# A nanobody on an acidic helix and loop

The binder, a nanobody, covers one face of a helix and the following loop on a carrier domain-containing protein from Bacteroidota. This surface is largely acidic, with a lysine and a few aliphatic side chains among the carboxylates.

Target sequence: MDTIKEFIDKIVEALEITDFDLLPETSFRDFPNWSSMNALILIAMFETEYDVTLTGETLRNCNTVQDLYDLLPKE

Starting nanobody: QVQLVESGGGSVQAGGSLRLSCAASGSTDDIFIMGWFRQAPGKEREGVAALRIYSGKTYYADSVKGRFTVSLDNAKNTVYLQMNSLKPEDTALYYCAAQVRAIRRYLEPEVYDYWGQGTQVTVSA

Predicted complex (target, then binder):
Amino acid sequence: MDTIKEFIDKIVEALEITDFDLLPETSFRDFPNWSSMNALILIAMFETEYDVTLTGETLRNCNTVQDLYDLLPKE
Amino acid sequence: QVQLVESGGGSVQAGGSLRLSCAASGSTDDIFIMGWFRQAPGKEREGVAALRIYSGKTYYADSVKGRFTVSLDNAKNTVYLQMNSLKPEDTALYYCAAQVRAIRRYLEPEVYDYWGQGTQVTVSA
């Protein structure tokens, strides 16, 4: 099971973040140039890295990086 | 707070090898990227190599690619720089640095948050 720091590292890689500091409390819609493309990339990352199906509805109910992390299976 | 201590510098003849070590202490769980930098007299500090802690992915300056290898010993919180086929132009003060921000920039000194005091490497012809 990934720690929250490992999870943040994967988000940074997937969204190619170069100039924005991610913390667990960060609202992910505040990422530079947040768009529907970023949402699709997050959905794909959840499937490929964690085998978790992230729906658009579930994503709409999340605000922070911590909220996204909390969607991962505990074990 | 992160503290970095380099060791392993010294003098060697061209073609020789050295291994630098960087021991990290303090809030080491906050580190996302470890980097090696160098500064020769009269030149600006330049990135040499970097390692992304959680993925193990490595990055190298073109001038050292194929000759230098960065590696990590997680159990000791220590990063190594294996320097092979050393050339006189590799002579410099070598610094270890750490980023506590998870961004995709690796060989730029300005993105590193913590720095060691440096260890001298001298390569004679």

All structures and effects on binding described here come from computational prediction, not from experiment. Numbering is sequential along each chain and follows no antibody scheme.

Initially, the binder's CDR1 and CDR2 loops meet the target helix from Lys5 to Glu13, while CDR3 runs from Val12 along the target loop to Asp21. Each variant is built on and compared with the reference, the best design so far.

## CDR1 and CDR2 at the helix

With the starting design as the baseline, F32L+Y59P lowers predicted affinity. Binder Phe32 lies against target Lys5, Ile8 and Asp9, whereas Tyr59 only grazes Glu13. The variant cannot be placed reliably, so its contacts are unknown. Leucine may cover the helix less well than a ring, or proline may distort CDR2.

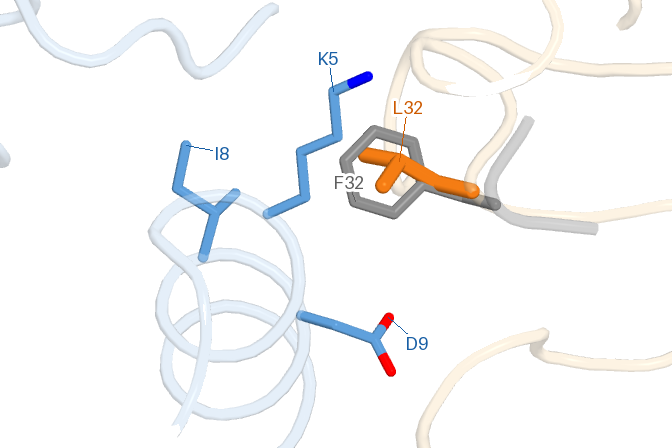
F32L beside target Lys5, Ile8 and Asp9, with the old side chain gray, the new one orange and target residues blue. In every panel, a dashed line is a polar contact in that particular model; some don't hold up in repeat predictions, and the text doesn't count them.

Y54G+S55M makes modelled binding weaker. Binder Tyr54 rests on target Lys5, Glu6 and Asp9, and Ser55 hardly reaches Asp9. No dependable pose emerges, but glycine removes the ring and loosens the backbone, a plausible cost whatever methionine does.

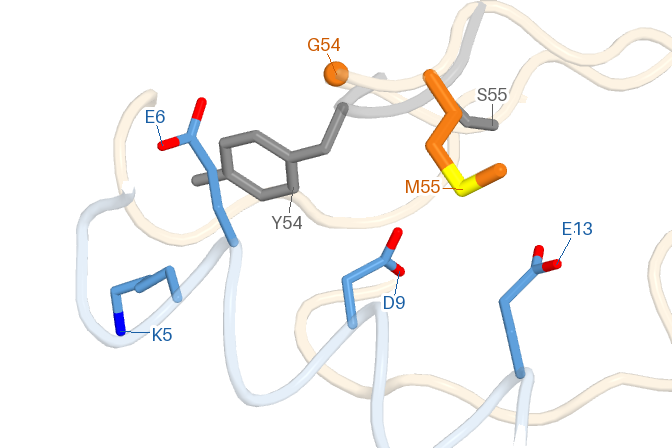
Y54G+S55M overlaid on the reference pose, near target Lys5, Glu6, Asp9 and Glu13.

It would seem that F32Y+Y54F leaves predicted affinity higher. Binder Tyr32 keeps target Lys5 and Asp9 but gives up Ile8, while Phe54 retains the packing of the former tyrosine. Both rings survive and a hydroxyl effectively changes loops, though the contacts do not reveal why this helps. The variant becomes the reference.

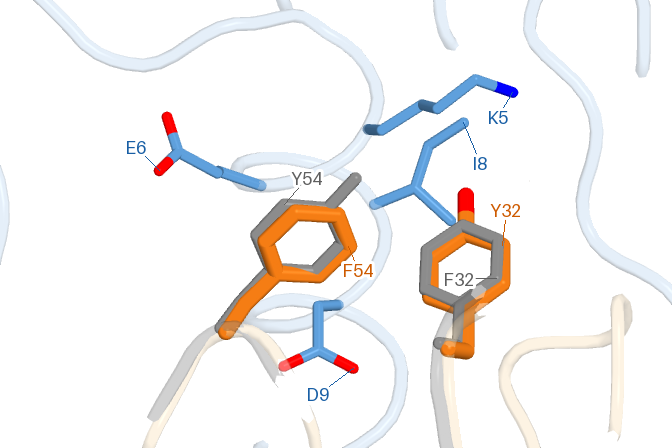
F32Y+Y54F against target Lys5, Glu6, Ile8 and Asp9.

With D30E+Y32E, the binder is predicted to hold the target far less firmly. In the reference, binder Asp30 forms a salt bridge with target Lys5, beside the Tyr32 ring. The variant has no trustworthy pose. A longer acid may fit that bridge poorly, and Glu32 would bring negative charge toward target Asp9.

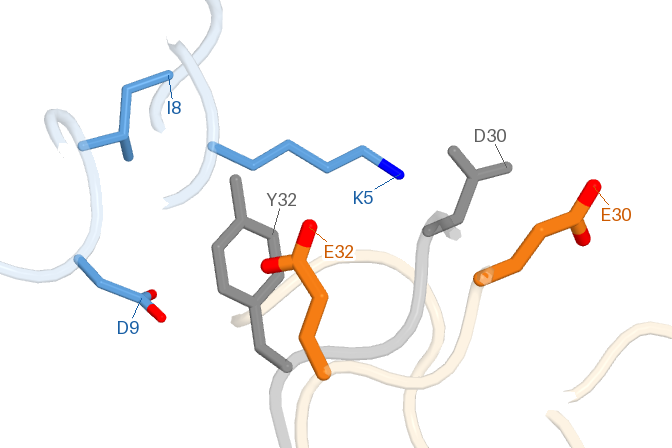
D30E+Y32E near target Lys5, Ile8 and Asp9.

Relative to the reference, R52H+A102V sharply lowers computed affinity. Binder Arg52 bridges to target Asp9 and Glu13, and Ala102 in CDR3 sits against target Val12. The new geometry is unresolved. Histidine, shorter and mostly neutral, probably cannot sustain those bridges, and valine may crowd the alanine's site.

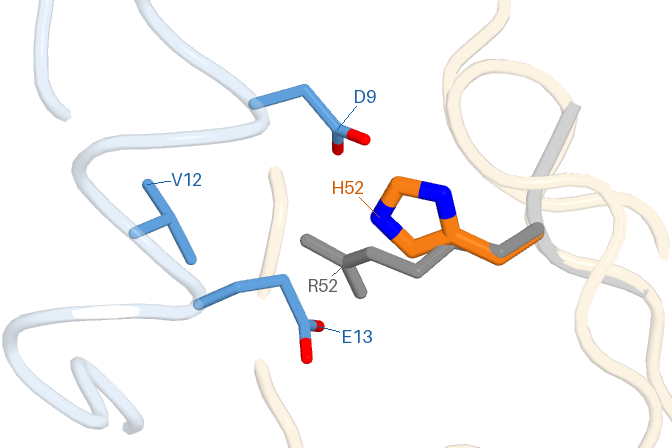
R52H overlaid on the reference pose, with target Asp9, Val12 and Glu13.

Y32F+F54I makes predicted binding much weaker. Both mutated residues normally cover target Lys5 and Asp9, and their replacements cannot be located with confidence. Since Phe32 is accommodated in the starting design, suspicion falls on Ile54, whose branched side chain lacks a flat face to lay on the helix.

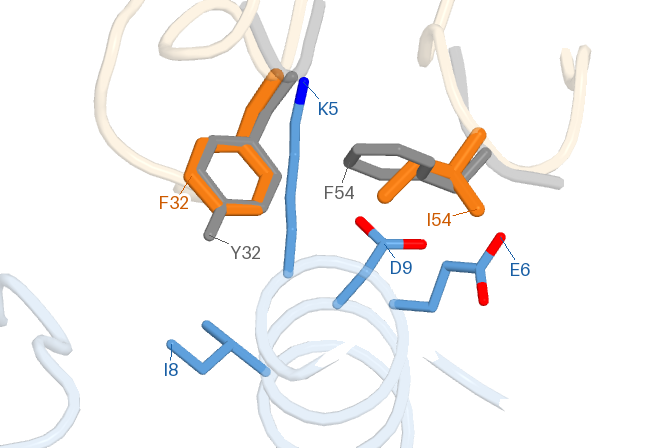
Y32F+F54I beside target Lys5, Glu6, Ile8 and Asp9.

## CDR3 along the target loop

F54Y+R104Y appears to leave modelled affinity far lower. Binder Arg104 stretches across target Val12, Glu13 and Glu16, pairs with both glutamates, and makes a backbone-to-backbone hydrogen bond with Ile17. The variant's placement is uncertain. Tyrosine cannot replace that charge, which likely matters more than restoring the original Tyr54.

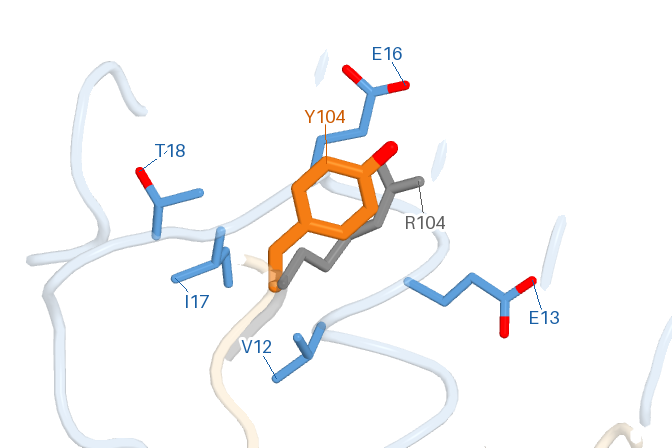
R104Y among target Val12, Glu13, Glu16, Ile17 and Thr18.

With D29Y+R105L, the binder is expected to grip the target much less firmly. Binder Asp29 merely brushes target Lys5, but Arg105 lies on Thr18 and forms a salt bridge with Asp19. No convincing complex results, and the loss of a cation beside this acidic loop is the readier explanation.

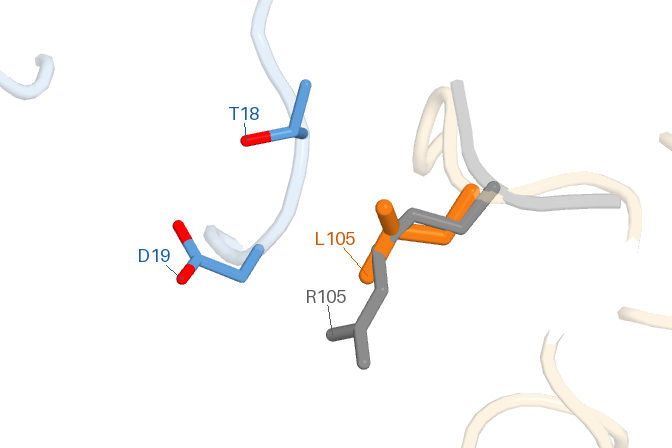
R105L beside target Thr18 and Asp19.

Against the reference, I53V+I103R greatly raises predicted affinity. Binder position 53 makes no steady target contact before or after. Arg103 keeps the isoleucine's packing on target Thr18 and adds a salt bridge to Asp21. Binder Arg101 now bridges to Asp21 too, although Tyr106 loses its hydrogen bond to target Glu13. Arginine plausibly suits this site because its aliphatic stem packs while its tip reaches the acid, but the mutations are not tested separately. Both are carried into the new reference.

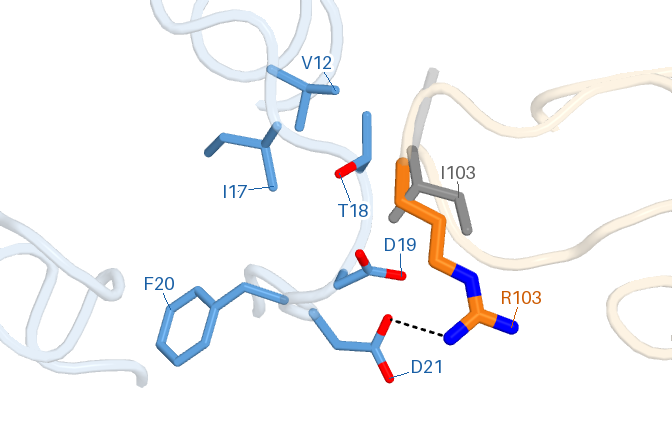
I103R along target Ile17, Thr18, Asp19, Phe20 and Asp21.

D29N+R103W makes computed binding weaker. Binder position 29 remains at the fringe of target Lys5. Trp103 spreads over target Thr18, Asp19 and Phe20, but Asp21 loses its bridges to binder positions 101 and 103. Broader packing apparently does not repay the lost charge pairing.

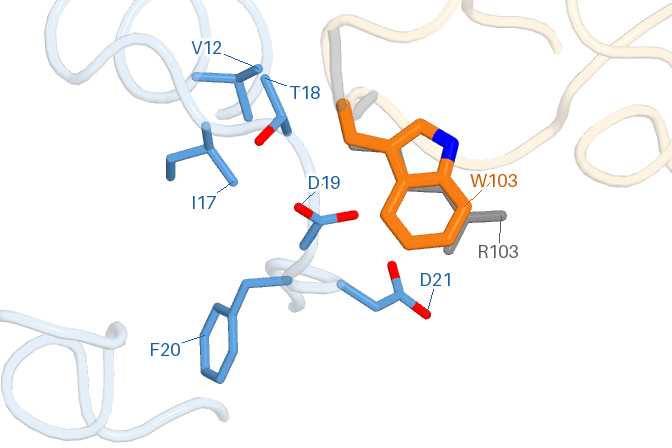
R103W near target Thr18, Asp19, Phe20 and Asp21.

It would seem that F54Y+R103I leaves predicted affinity far lower. Binder Tyr54 keeps the same helix contacts, and Ile103 still meets target Thr18. However, the bridges to Asp21 disappear, as does that from binder Arg105 to Asp19. Binder Arg104 gains a bridge to Glu16 but stops packing against Ile17. These shifts suggest that the CDR3 arginines work as a coupled group.

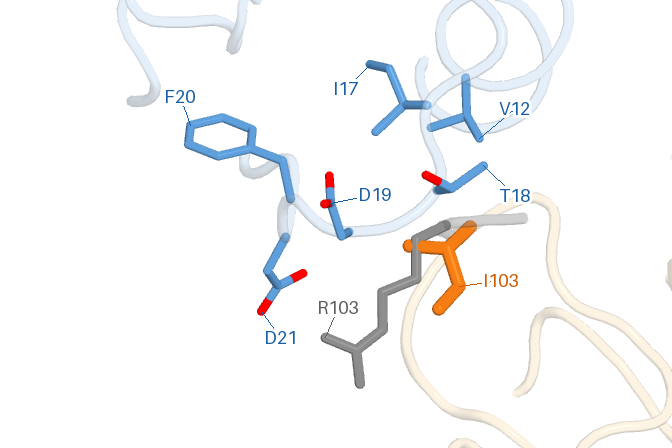
R103I beside target Ile17, Thr18, Asp19 and Asp21.

## Rings and charges across the interface

With F54R+Y106N, the modelled binder holds the target far less firmly. Binder Phe54 covers target Lys5, Glu6 and Asp9, while Tyr106 only skims Glu13. The variant settles into no reliable pose. Despite the nearby acids, Arg54 may suffer from lacking a ring and from facing Lys5, and the smaller Asn106 could alter the shape of CDR3.

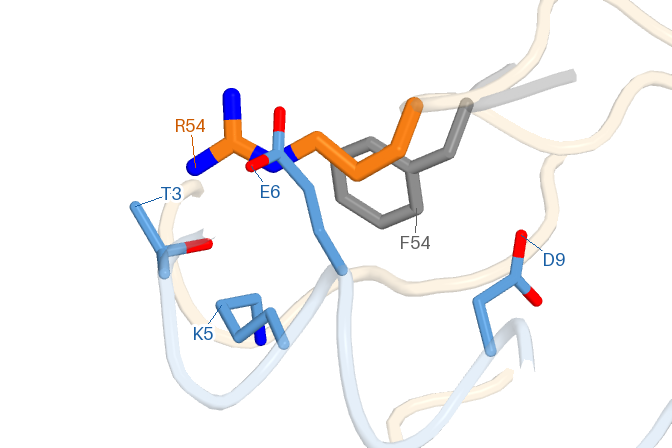
F54R near target Thr3, Lys5, Glu6 and Asp9.

With the reference as the baseline, Y32E+R104V steeply lowers predicted affinity. It removes the binder's ring from target Lys5 and Asp9, along with the arginine that spans Val12 to Ile17 and pairs with Glu13. New contacts cannot be assigned, but repulsion at Glu32 and the short reach of valine could each contribute.

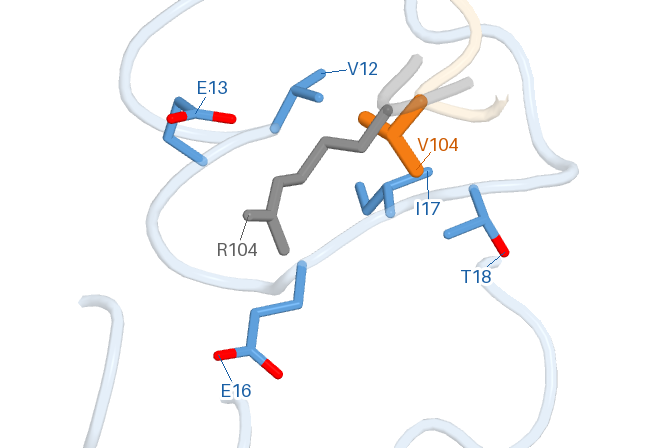
R104V overlaid on the reference pose, with target Val12, Glu13, Glu16 and Ile17.

Y32R+R105Y makes expected binding much weaker. Binder Tyr32 ordinarily leans on target Lys5 and Asp9, and Arg105 pairs with Asp19. The exchange preserves overall composition and charge yet yields no well-defined complex, suggesting that the location of each ring and cation matters.

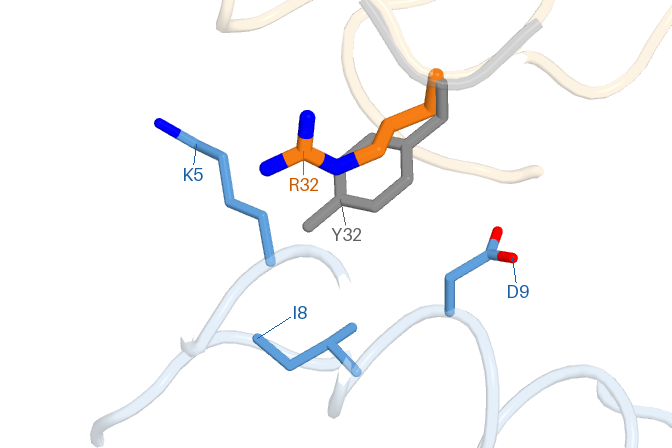
Y32R overlaid on the reference pose, with target Lys5, Ile8 and Asp9.

R103N+R104H seems to leave computed affinity lower. Binder Asn103 stays on target Thr18 and hydrogen-bonds to Asp19, including its backbone, and Arg105 gains packing on Asp19. Binder His104 keeps the backbone bond to Ile17 but packs only against Glu16. The bridges from positions 101 and 103 to Asp21 and from 104 to Glu13 are gone, and the neutral contacts apparently fall short of replacing them.

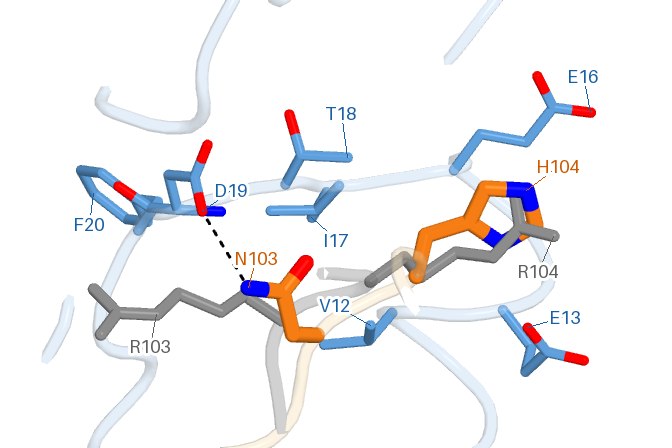
R103N+R104H along target Glu13, Glu16, Ile17, Thr18 and Asp19.

With R52G+Y106F, the binder is predicted to hold the target much less firmly. Glycine deletes the binder side chain that bridges target Asp9 and Glu13, whereas Phe106 drops a hydroxyl from a residue scarcely in contact with Glu13. Without a secure pose the cause is an inference, but the missing arginine is the likelier one.

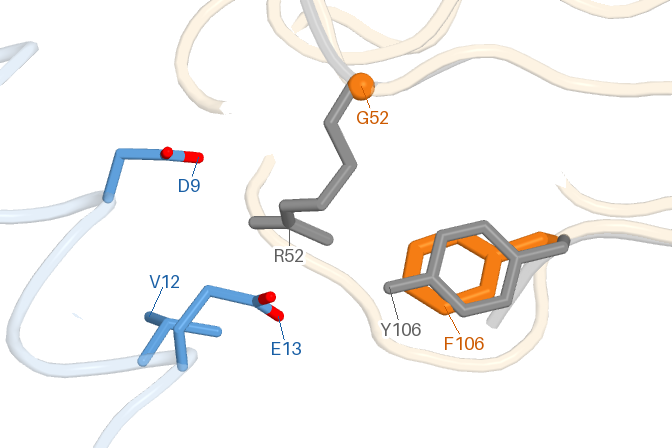
R52G+Y106F overlaid on the reference pose, near target Asp9, Val12 and Glu13.

## The whole binding surface

The best design is F32Y+I53V+Y54F+I103R, with a confidently modelled interface and far better predicted binding than the start.

Its sequence: QVQLVESGGGSVQAGGSLRLSCAASGSTDDIYIMGWFRQAPGKEREGVAALRVFSGKTYYADSVKGRFTVSLDNAKNTVYLQMNSLKPEDTALYYCAAQVRARRRYLEPEVYDYWGQGTQVTVSA

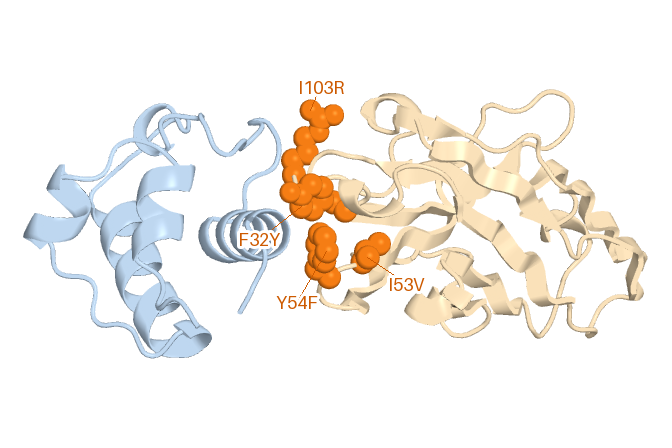
The final complex, with the target pale blue, the binder pale orange and side chains that differ from the start as orange spheres.

Over the target helix, the predictions favor aromatic rings at binder positions 32 and 54, with Tyr32 and Phe54 the best pairing tried. Complementary charges surround them: binder Asp30 meets target Lys5, Arg52 meets Asp9 and Glu13, and Lys57 also meets Glu13. The small Ala102 fits against target Val12.

In CDR3, they favor arginines that both pack and pair with target acids: Arg101 and Arg103 with Asp21, Arg105 with Asp19, and Arg104 with Glu13, alongside its backbone bond to Ile17.

They disfavor variants that replace the helix-facing rings with glycine, aliphatic or charged residues, or that neutralize the interface arginines, even in return for extra packing or hydrogen bonds. Because the mutations come in pairs, these preferences are better supported as an overall pattern than at any single position.